# Designing a nanobody against a predicted Bordetella ATPase

The target is a predicted ATPase from Bordetella, possibly a single domain of it: MSARDEFRKALILLDHGKLGCGEDTLKKAIDMAKQESDPVSLVQALVCLGDLFCETGRPAKARPLLAEALDEQQSCEAQYDDLLAEEFGRARQLCGEQGWAVR

The starting nanobody, numbered sequentially along its chain: QVQLQESGGGLVQPGGSLRLSCAASGSLSDYYLMGWYRQPPGKQREWVATINKAGETYYADSVKGRFAISRDNAKNTVYLQMNDLKPEDTAVYYCNAKKIFGSSWGQGTQVTVSS

Predicted structure:
């Protein structure tokens, strides 16, 4: 199982309303993406989980996840800006809505 | 891309009630959360409530116990029952349908709580 596969599994769980299972699967995908050095899956899972925490009234849990995703953008020096445009844009939008400073 | 239309806003006295409706034209099958947001005068838009496909609900602390989100899948409609309204609840209320990457928003409906 790859981080990409785990992320796709999480999306299916979320689509079927299984938020608890989806959260756990997203956390696993984040850990796997770090182990595999897969920045695409890492950012996707971080932003998806951060978005879920914001939407379910848990913004404090979202803040470190969204910050990490945006730090990954800086570390990759625009290499994935086109591929992950929606993810980076969403992370900044969510941080802005919460009043959090972003890099 | 689903289109969302809010209705039910208006002028109400403090302590009163309103029910907002959000009718979806198109399929909601790709959308895992439905929600309500509001933008008070001169402030940023803020989250109010969400409901998932399983019917689980989540609320901002400021509305908990006063507002209730629900959905009617047969009518493809999401509701926000607002009770014990306060002047602080005055805002444009927006319906939102959320995909994993992106959202659909309604045009908004004005709620004004004033004597």
């Amino acid at each position: 199982m790859s981080a990409r596969d785990e992320f796709r599994k999480a999306l299916i769980l979320l689509d079927h309303g299984k938020l608890g299972c989806g959260e756990d699967t997203l956390k696993k995908a984040i850990d796997m993406a770090k182990q595999e050095s897969d920045p695409v899956s890492l950012v996707q899972a971080l932003v998806c989980l951060g978005d879920l925490f914001c939407e379910t009234g848990r913004p404090a849990k979202a803040r470190p996840l969204l910050a990490e995703a945006l730090d990954e953008q800086q570390s990759c020096e625009a290499q994935y800006d086109d591929l992950l445009a929606e993810e980076f844009g969403r992370a900044r939008q969510l941080c802005g809505e919460q009043g959090w400073a972003v890099r | 891309q689903v289109q969302l239309q809010e209705s039910g806003g208006g002028l109400v006295q403090p302590g009163g009630s309103l029910r907002l409706s959000c009718a979806a034209s198109g399929s909601l099958s790709d959308y895992y959360l439905m929600g309500w947001y509001r933008q008070p005068p001169g402030k940023q838009r803020e989250w109010v409530a969400t409901i998932n496909k399983a019917g689980e609900t989540y609320y901002a602390d400021s509305v908990k116990g006063r507002f209730a989100i629900s959905r009617d899948n047969a009518k493809n409609t999401v509701y926000l029952q607002m009770n014990d309204l306060k002047p602080e609840d005055t805002a444009v209320y927006y319906c939102n349908a959320k995909k994993i990457f992106g959202s659909s928003w309604g045009q908004g409906t004005q709620v004004t709580v004033s004597s």

All structures and binding effects here are computed, and none has been measured.

## Serine 29 to leucine, glutamate 56 to alanine

These nanobody residues sit in the binding loops CDR1 and CDR2. Their partners are unknown, since the starting design, our first baseline, cannot be placed reliably on the target. When it comes to this pair, predicted binding gets worse. The mutant's position is just as uncertain, so contacts offer no explanation.

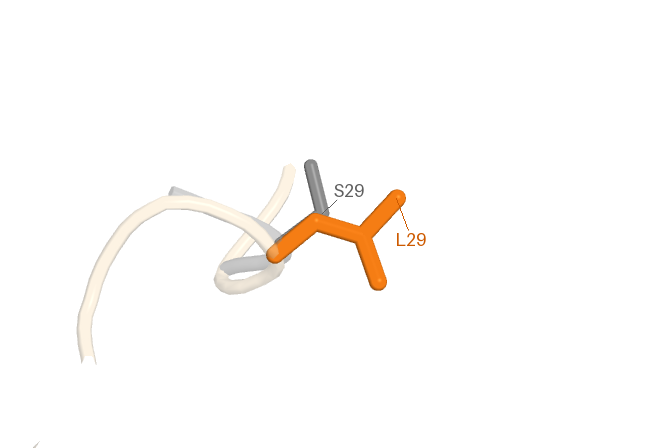
Serine 29 to leucine, with no target residue near enough to draw; close-ups show old side chains in gray, new ones in orange and target residues in blue. Throughout, dashed lines are the polar contacts of just the one model drawn; a bond that most other predictions lack is treated as absent in the text.

## Leucine 28 to isoleucine, asparagine 52 to serine

Again one residue lies in CDR1 and one in CDR2, without known partners. The predicted verdict is a gain, and this mutant becomes the baseline.

The nanobody now has a defined position, with Ser52 against target Leu19 and Ile28 making no consistent contact. A smaller side chain may let CDR2 approach the leucine, though neither substitution is tested alone.

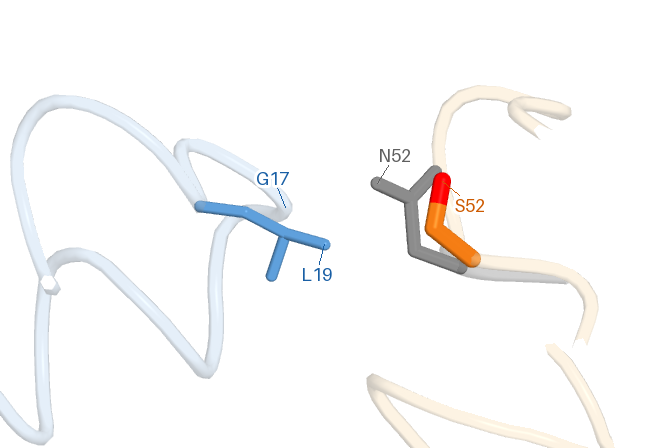
Asparagine 52 to serine, with target Gly17 and Leu19.

## Tyrosine 32 to lysine

Tyr32 in CDR1 rests against target Leu14 and Leu19. In terms of predicted binding, lysine makes the nanobody far inferior to the baseline. The complex loses its defined arrangement, probably because a flexible, charged chain covers two leucines poorly compared with a broad ring.

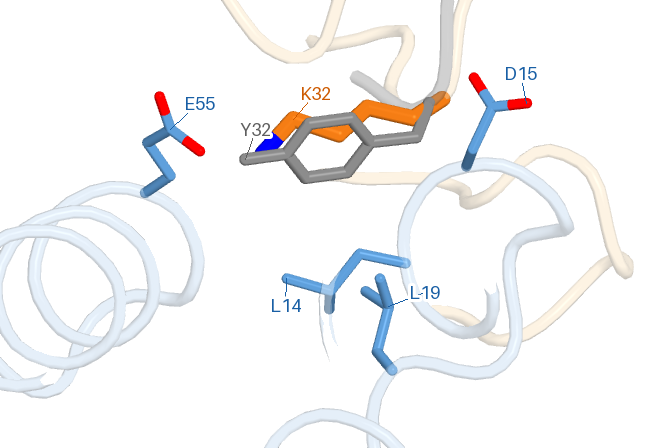
Tyrosine 32 to lysine, with target Leu14, Asp15, Leu19 and Glu55.

## Tyrosine 32 to phenylalanine, serine 52 to arginine, tyrosine 58 to proline

The nanobody's Tyr32 and Ser52 share target Leu19, while Tyr58 in CDR2 meets target Thr56. This mutant is likely a far poorer binder than the baseline. No reliable complex emerges. Phenylalanine keeps the ring, but arginine could crowd Leu19 and proline could distort the backbone.

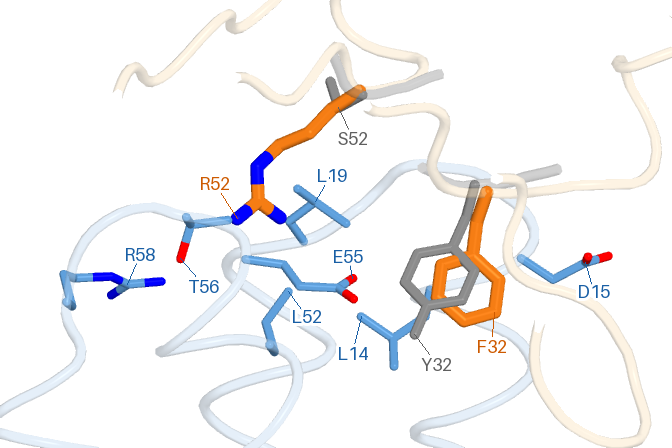
Serine 52 to arginine and tyrosine 32 to phenylalanine, laid onto the baseline's pose, with target residues including Leu14, Leu19 and Glu55.

## Tyrosine 32 to arginine, serine 52 to asparagine, isoleucine 100 to arginine

All three original residues touch target leucines: Tyr32 meets Leu14 and Leu19, Ser52 meets Leu19, and Ile100 in CDR3 meets Leu11. The mutant is modelled as a severely compromised binder. Its placement becomes uncertain, plausibly because two charges now face greasy surface, although restoring Asn52 may contribute.

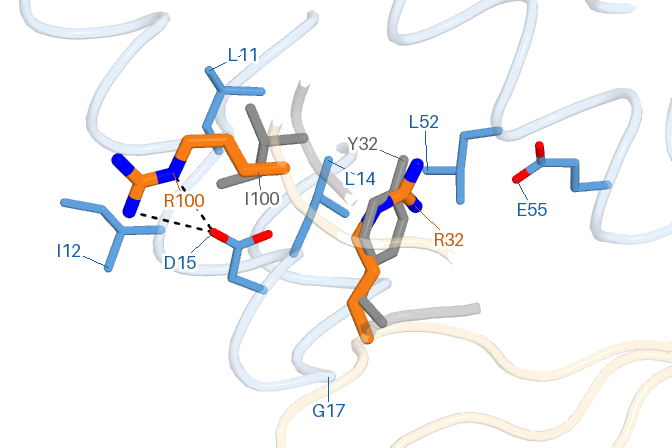
Tyrosine 32 and isoleucine 100 to arginine, with target residues including Leu11, Leu14 and Asp15.

## Tyrosine 58 to leucine, phenylalanine 101 to valine

Tyr58 lies against target Thr56, and Phe101 in CDR3 against target Leu11. The way I read the prediction, this pair is a loss for binding.

Leu58 keeps its partner, while Val101 shifts to target Glu86 and Arg90. Several contacts appear elsewhere, including a salt bridge from nanobody Lys53 to target Asp15, but apparently cannot make up for two lost rings.

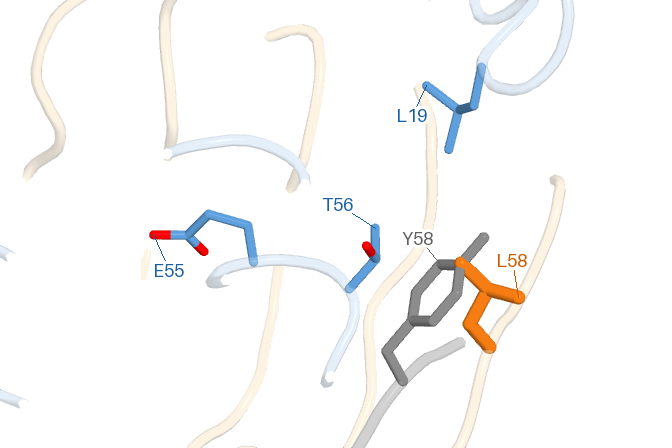
Tyrosine 58 to leucine, with target Leu19, Glu55 and Thr56.

## Aspartate 30 to glutamate

Asp30 in CDR1 only grazes target Asp15. With glutamate, predicted binding stays about where it was, and the baseline keeps its aspartate. Glu30 is equally peripheral, though nanobody Lys53 gains contact with that same target residue. Lengthening an acid at the rim seems to matter little.

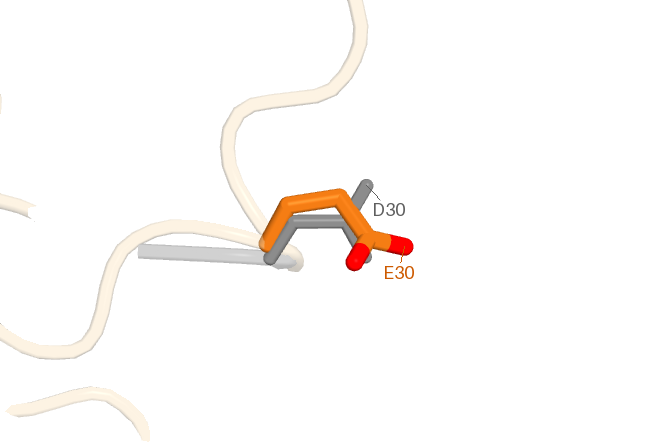
Aspartate 30 to glutamate, with no target residue near enough to draw.

## Serine 52 to asparagine, lysine 98 to proline, isoleucine 100 to proline

Ser52 and Ile100 touch target Leu19 and Leu11, respectively. Lys98 in CDR3 forms a salt bridge with target Asp51 and leans on Glu55, close to the like-charged Arg90. The computed verdict is a large loss.

The nanobody no longer settles in one place. The prolines remove a charge pair and restrict the backbone, either of which could disrupt CDR3, and Asn52 may add to the damage.

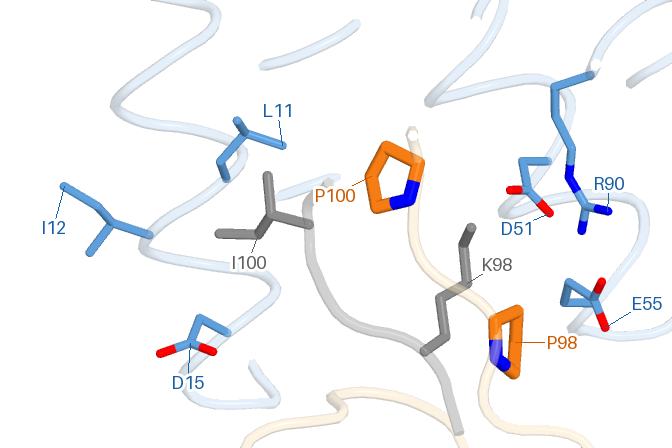
Lysine 98 and isoleucine 100 to proline, with target residues including Leu11, Asp51 and Glu55.

## Tyrosine 32 to serine

Here the ring covering target Leu14 and Leu19 gives way to a small polar group. For binding, serine presumably leaves the nanobody inferior to the baseline.

Ser32 merely brushes target Leu14 and Asp15, while nanobody Ala54 picks up target Gly17. The penalty is milder than with lysine, suggesting that leaving the leucines uncovered costs less than putting a charge there.

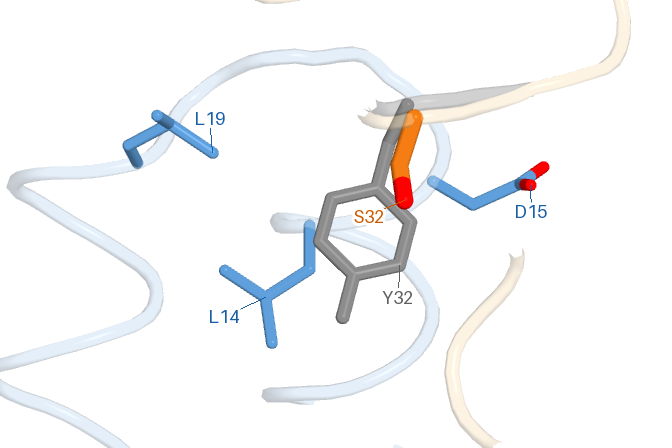
Tyrosine 32 to serine, with target Leu14, Asp15 and Leu19.

## Tyrosine 32 to isoleucine, lysine 53 to tyrosine, tyrosine 58 to leucine

Tyr32 covers target Leu14 and Leu19, and Tyr58 meets target Thr56. Lys53 in CDR2 hydrogen-bonds to the backbone of target Asp15 and touches His16. This combination is likely a much poorer binder than the baseline. It has no dependable placement, perhaps because two rings and a polar anchor change at once.

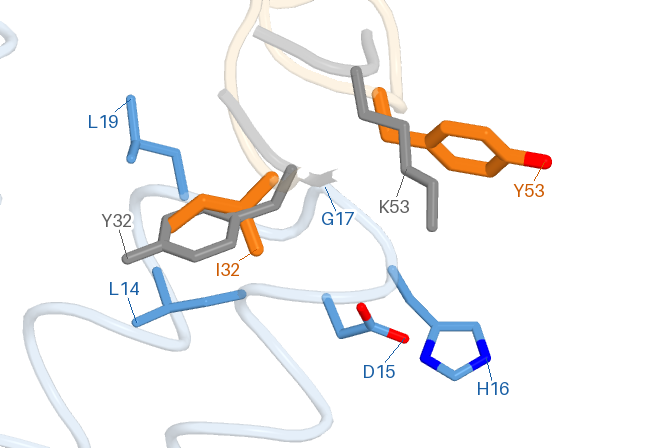
Tyrosine 32 to isoleucine and lysine 53 to tyrosine, with target Leu14, Asp15, His16, Gly17 and Leu19.

## Leucine 33 to tyrosine, tyrosine 58 to glutamine

Leu33 in CDR1 nestles against target Leu19 and Glu55, and Tyr58 against target Thr56. The mutant behaves as a heavily compromised binder in the prediction. Its contacts cannot be resolved. Tyrosine may be too bulky for position 33, and glutamine offers less nonpolar surface at 58.

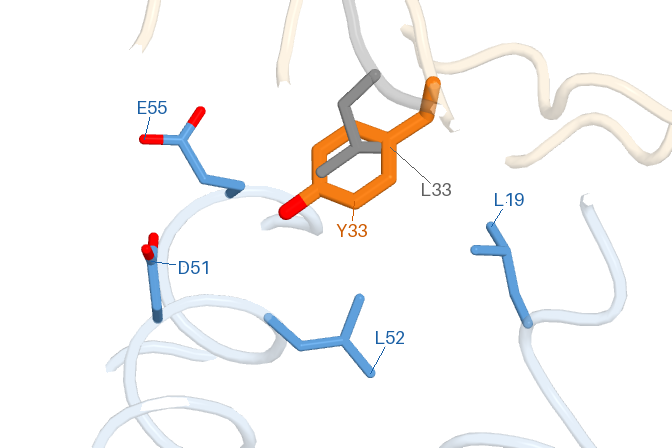
Leucine 33 to tyrosine, with target Leu19, Asp51, Leu52 and Glu55.

## Tyrosine 31 to phenylalanine, tyrosine 58 to phenylalanine, lysine 98 to arginine

Tyr31 in CDR1 has no consistent partner, Tyr58 touches target Thr56, and Lys98 pairs with target Asp51. As I see it, these substitutions are a predicted gain for binding, and all three enter the baseline.

Phe31 still makes no lasting contact, but Phe58 reaches target Leu19 as well as Thr56. Arg98 forms salt bridges with both target Asp51 and Glu55, probably because its broad guanidinium group can span the two acids. The credit cannot be divided among the three.

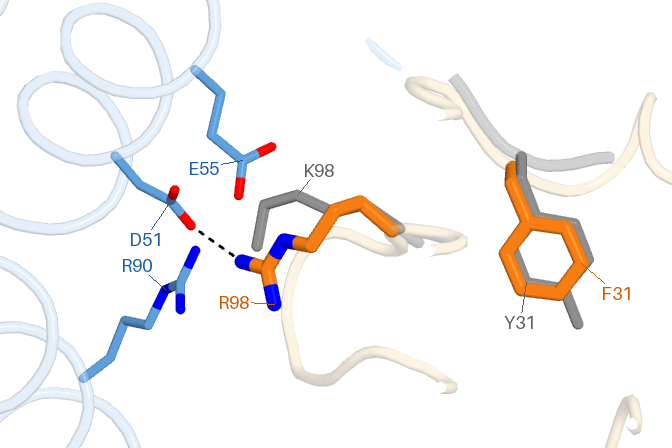
Lysine 98 to arginine and tyrosine 31 to phenylalanine, with target Asp51, Glu55 and Arg90.

## Phenylalanine 58 to histidine, phenylalanine 101 to tyrosine

Phe58 spans target Leu19 and Thr56, and Phe101 now lies against target Phe7 and Glu87. With these substitutions, predicted binding gets much worse. His58 only skims target Leu19, and Tyr101 hardly reaches target Phe7 and Glu86. Both rings are more polar, which may loosen their fit.

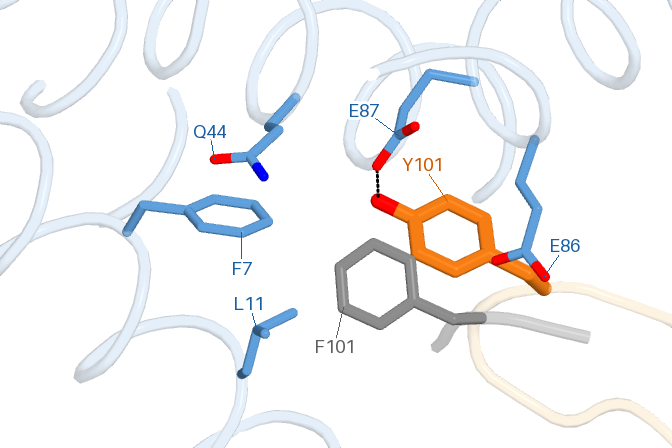
Phenylalanine 101 to tyrosine, with target residues including Phe7, Glu86 and Glu87.

## Phenylalanine 58 to histidine, phenylalanine 101 to leucine

The same two rings change, starting from their contacts with target Leu19 and Thr56, and with Phe7 and Glu87. The predicted verdict is a loss.

His58 retains only target Thr56, and Leu101 only target Glu87. Since this mutant and the previous one share His58, the milder setback suggests that position 101 tolerates leucine better than tyrosine in this setting.

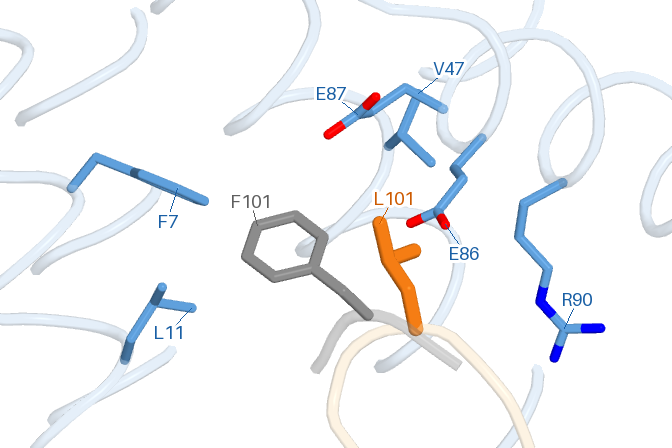
Phenylalanine 101 to leucine, with target residues including Phe7, Leu11 and Glu87.

## Lysine 99 to aspartate

Lys99 in CDR3 has no regular partner on the target. In terms of predicted binding, reversing its charge makes the nanobody far superior to the baseline, and Asp99 is carried forward.

Asp99 has no partner either. Nanobody Ile100 trades target Leu14 for Asp15, Tyr32 lets go of target Leu19, and Lys53 sits less closely on target Asp15. These shifts don't explain the size of the gain, though an effect on loop shape is possible.

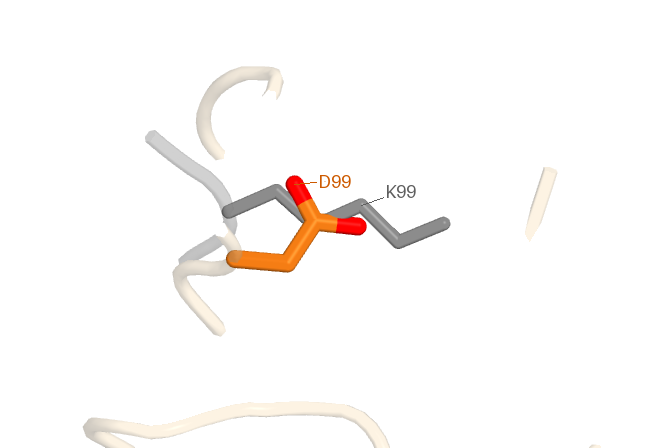
Lysine 99 to aspartate, with no target residue near enough to draw.

## Aspartate 30 to glutamate, leucine 33 to glutamine, phenylalanine 58 to leucine

Asp30 grazes target Asp15. Leu33 and Phe58 both touch target Leu19, along with Glu55 and Thr56, respectively. The mutant is likely a far poorer binder than the baseline. Its position becomes uncertain. Glu30 was neutral earlier, so weaker nonpolar cover around Leu19 is the likelier cause.

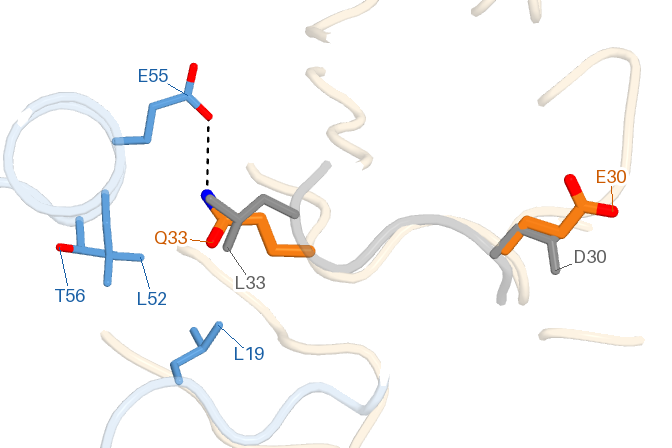
Leucine 33 to glutamine and aspartate 30 to glutamate, with target Leu19, Leu52, Glu55 and Thr56.

## Phenylalanine 58 to isoleucine, arginine 98 to lysine

Phe58 covers target Leu19 and Thr56, while Arg98 bridges target Asp51 and Glu55. This mutant is predicted to behave as a badly compromised binder.

Ile58 misses Leu19, and Lys98 keeps only the Asp51 salt bridge. Nanobody Leu33 and Trp47 also lose Glu55. A new salt bridge from Lys53 to target Asp15 apparently cannot offset this looser grip.

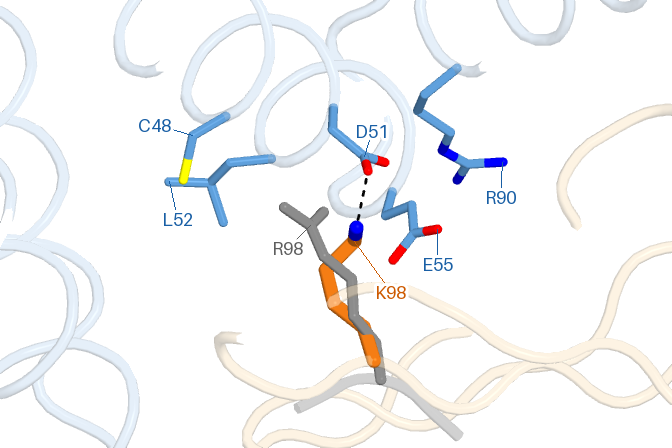
Arginine 98 to lysine, with target residues including Asp51, Glu55 and Arg90.

## Leucine 33 to tyrosine, isoleucine 100 to glutamate

Leu33 touches target Leu19 and Glu55, and Ile100 touches target Leu11 and Asp15. To my eye, the prediction shows a large loss for binding.

Tyr33 hydrogen-bonds to target Asp51 and meets Leu52 and Glu55, but leaves Leu19, while nanobody Arg98 loses its Glu55 salt bridge. Glu100 scarcely reaches target Leu11 and may be repelled by Asp15. Either substitution could be responsible.

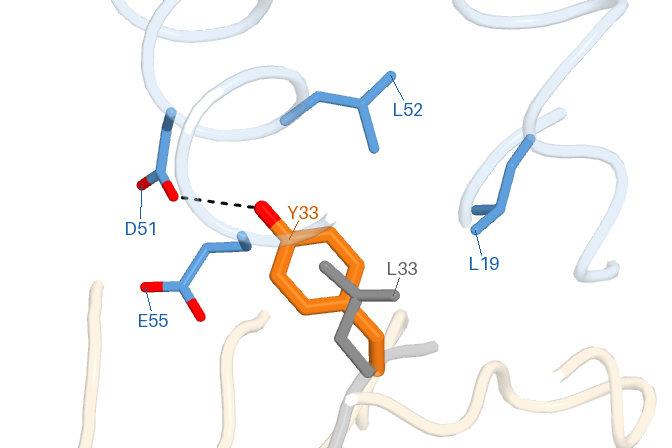
Leucine 33 to tyrosine, with target Leu19, Asp51, Leu52 and Glu55.

## The resulting design

The best design is the Asp99 mutant, which also carries Ile28, Phe31, Ser52, Phe58 and Arg98. It has a confidently modelled interface and is predicted to bind far better than the start.

Its sequence: QVQLQESGGGLVQPGGSLRLSCAASGSISDFYLMGWYRQPPGKQREWVATISKAGETFYADSVKGRFAISRDNAKNTVYLQMNDLKPEDTAVYYCNARDIFGSSWGQGTQVTVSS

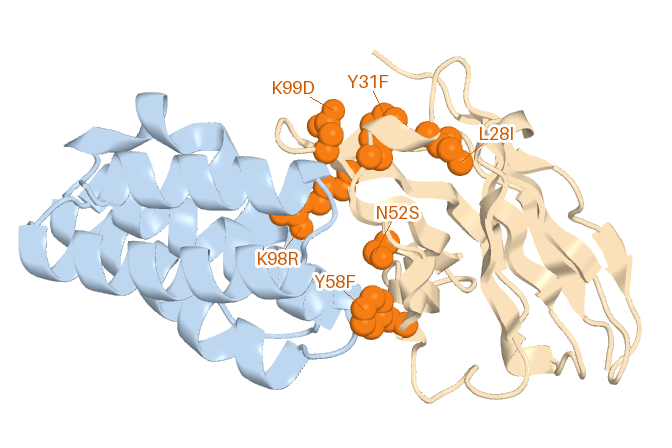
The final complex, with the target in pale blue, the nanobody in pale orange and the side chains that differ from the start as orange spheres.

## What this target wants

The predictions favor close, largely nonpolar cover for the target's exposed leucines. The nanobody supplies Ile100 for Leu11, Tyr32 for Leu14, and Leu33, Phe58 and the small Ser52 for Leu19.

They also favor arginine at nanobody position 98, spanning target Asp51 and Glu55. The framework surrounds Glu55 too: Tyr37 hydrogen-bonds to it, Thr50 bonds to its backbone, and Trp47 lies across target Glu55, Thr56 and Gly57. Nanobody Lys53 and Gln44 add hydrogen bonds to the backbones of target Asp15 and Gly96, respectively. Aspartate is strongly preferred over lysine at nanobody position 99, despite lacking a direct partner.

The predictions disfavor lysine or serine at nanobody position 32. With less certainty, because these substitutions came in groups, they also argue against charges at 100, bulky or polar replacements at 33, prolines in the loops, and giving up the phenylalanines at 58 and 101.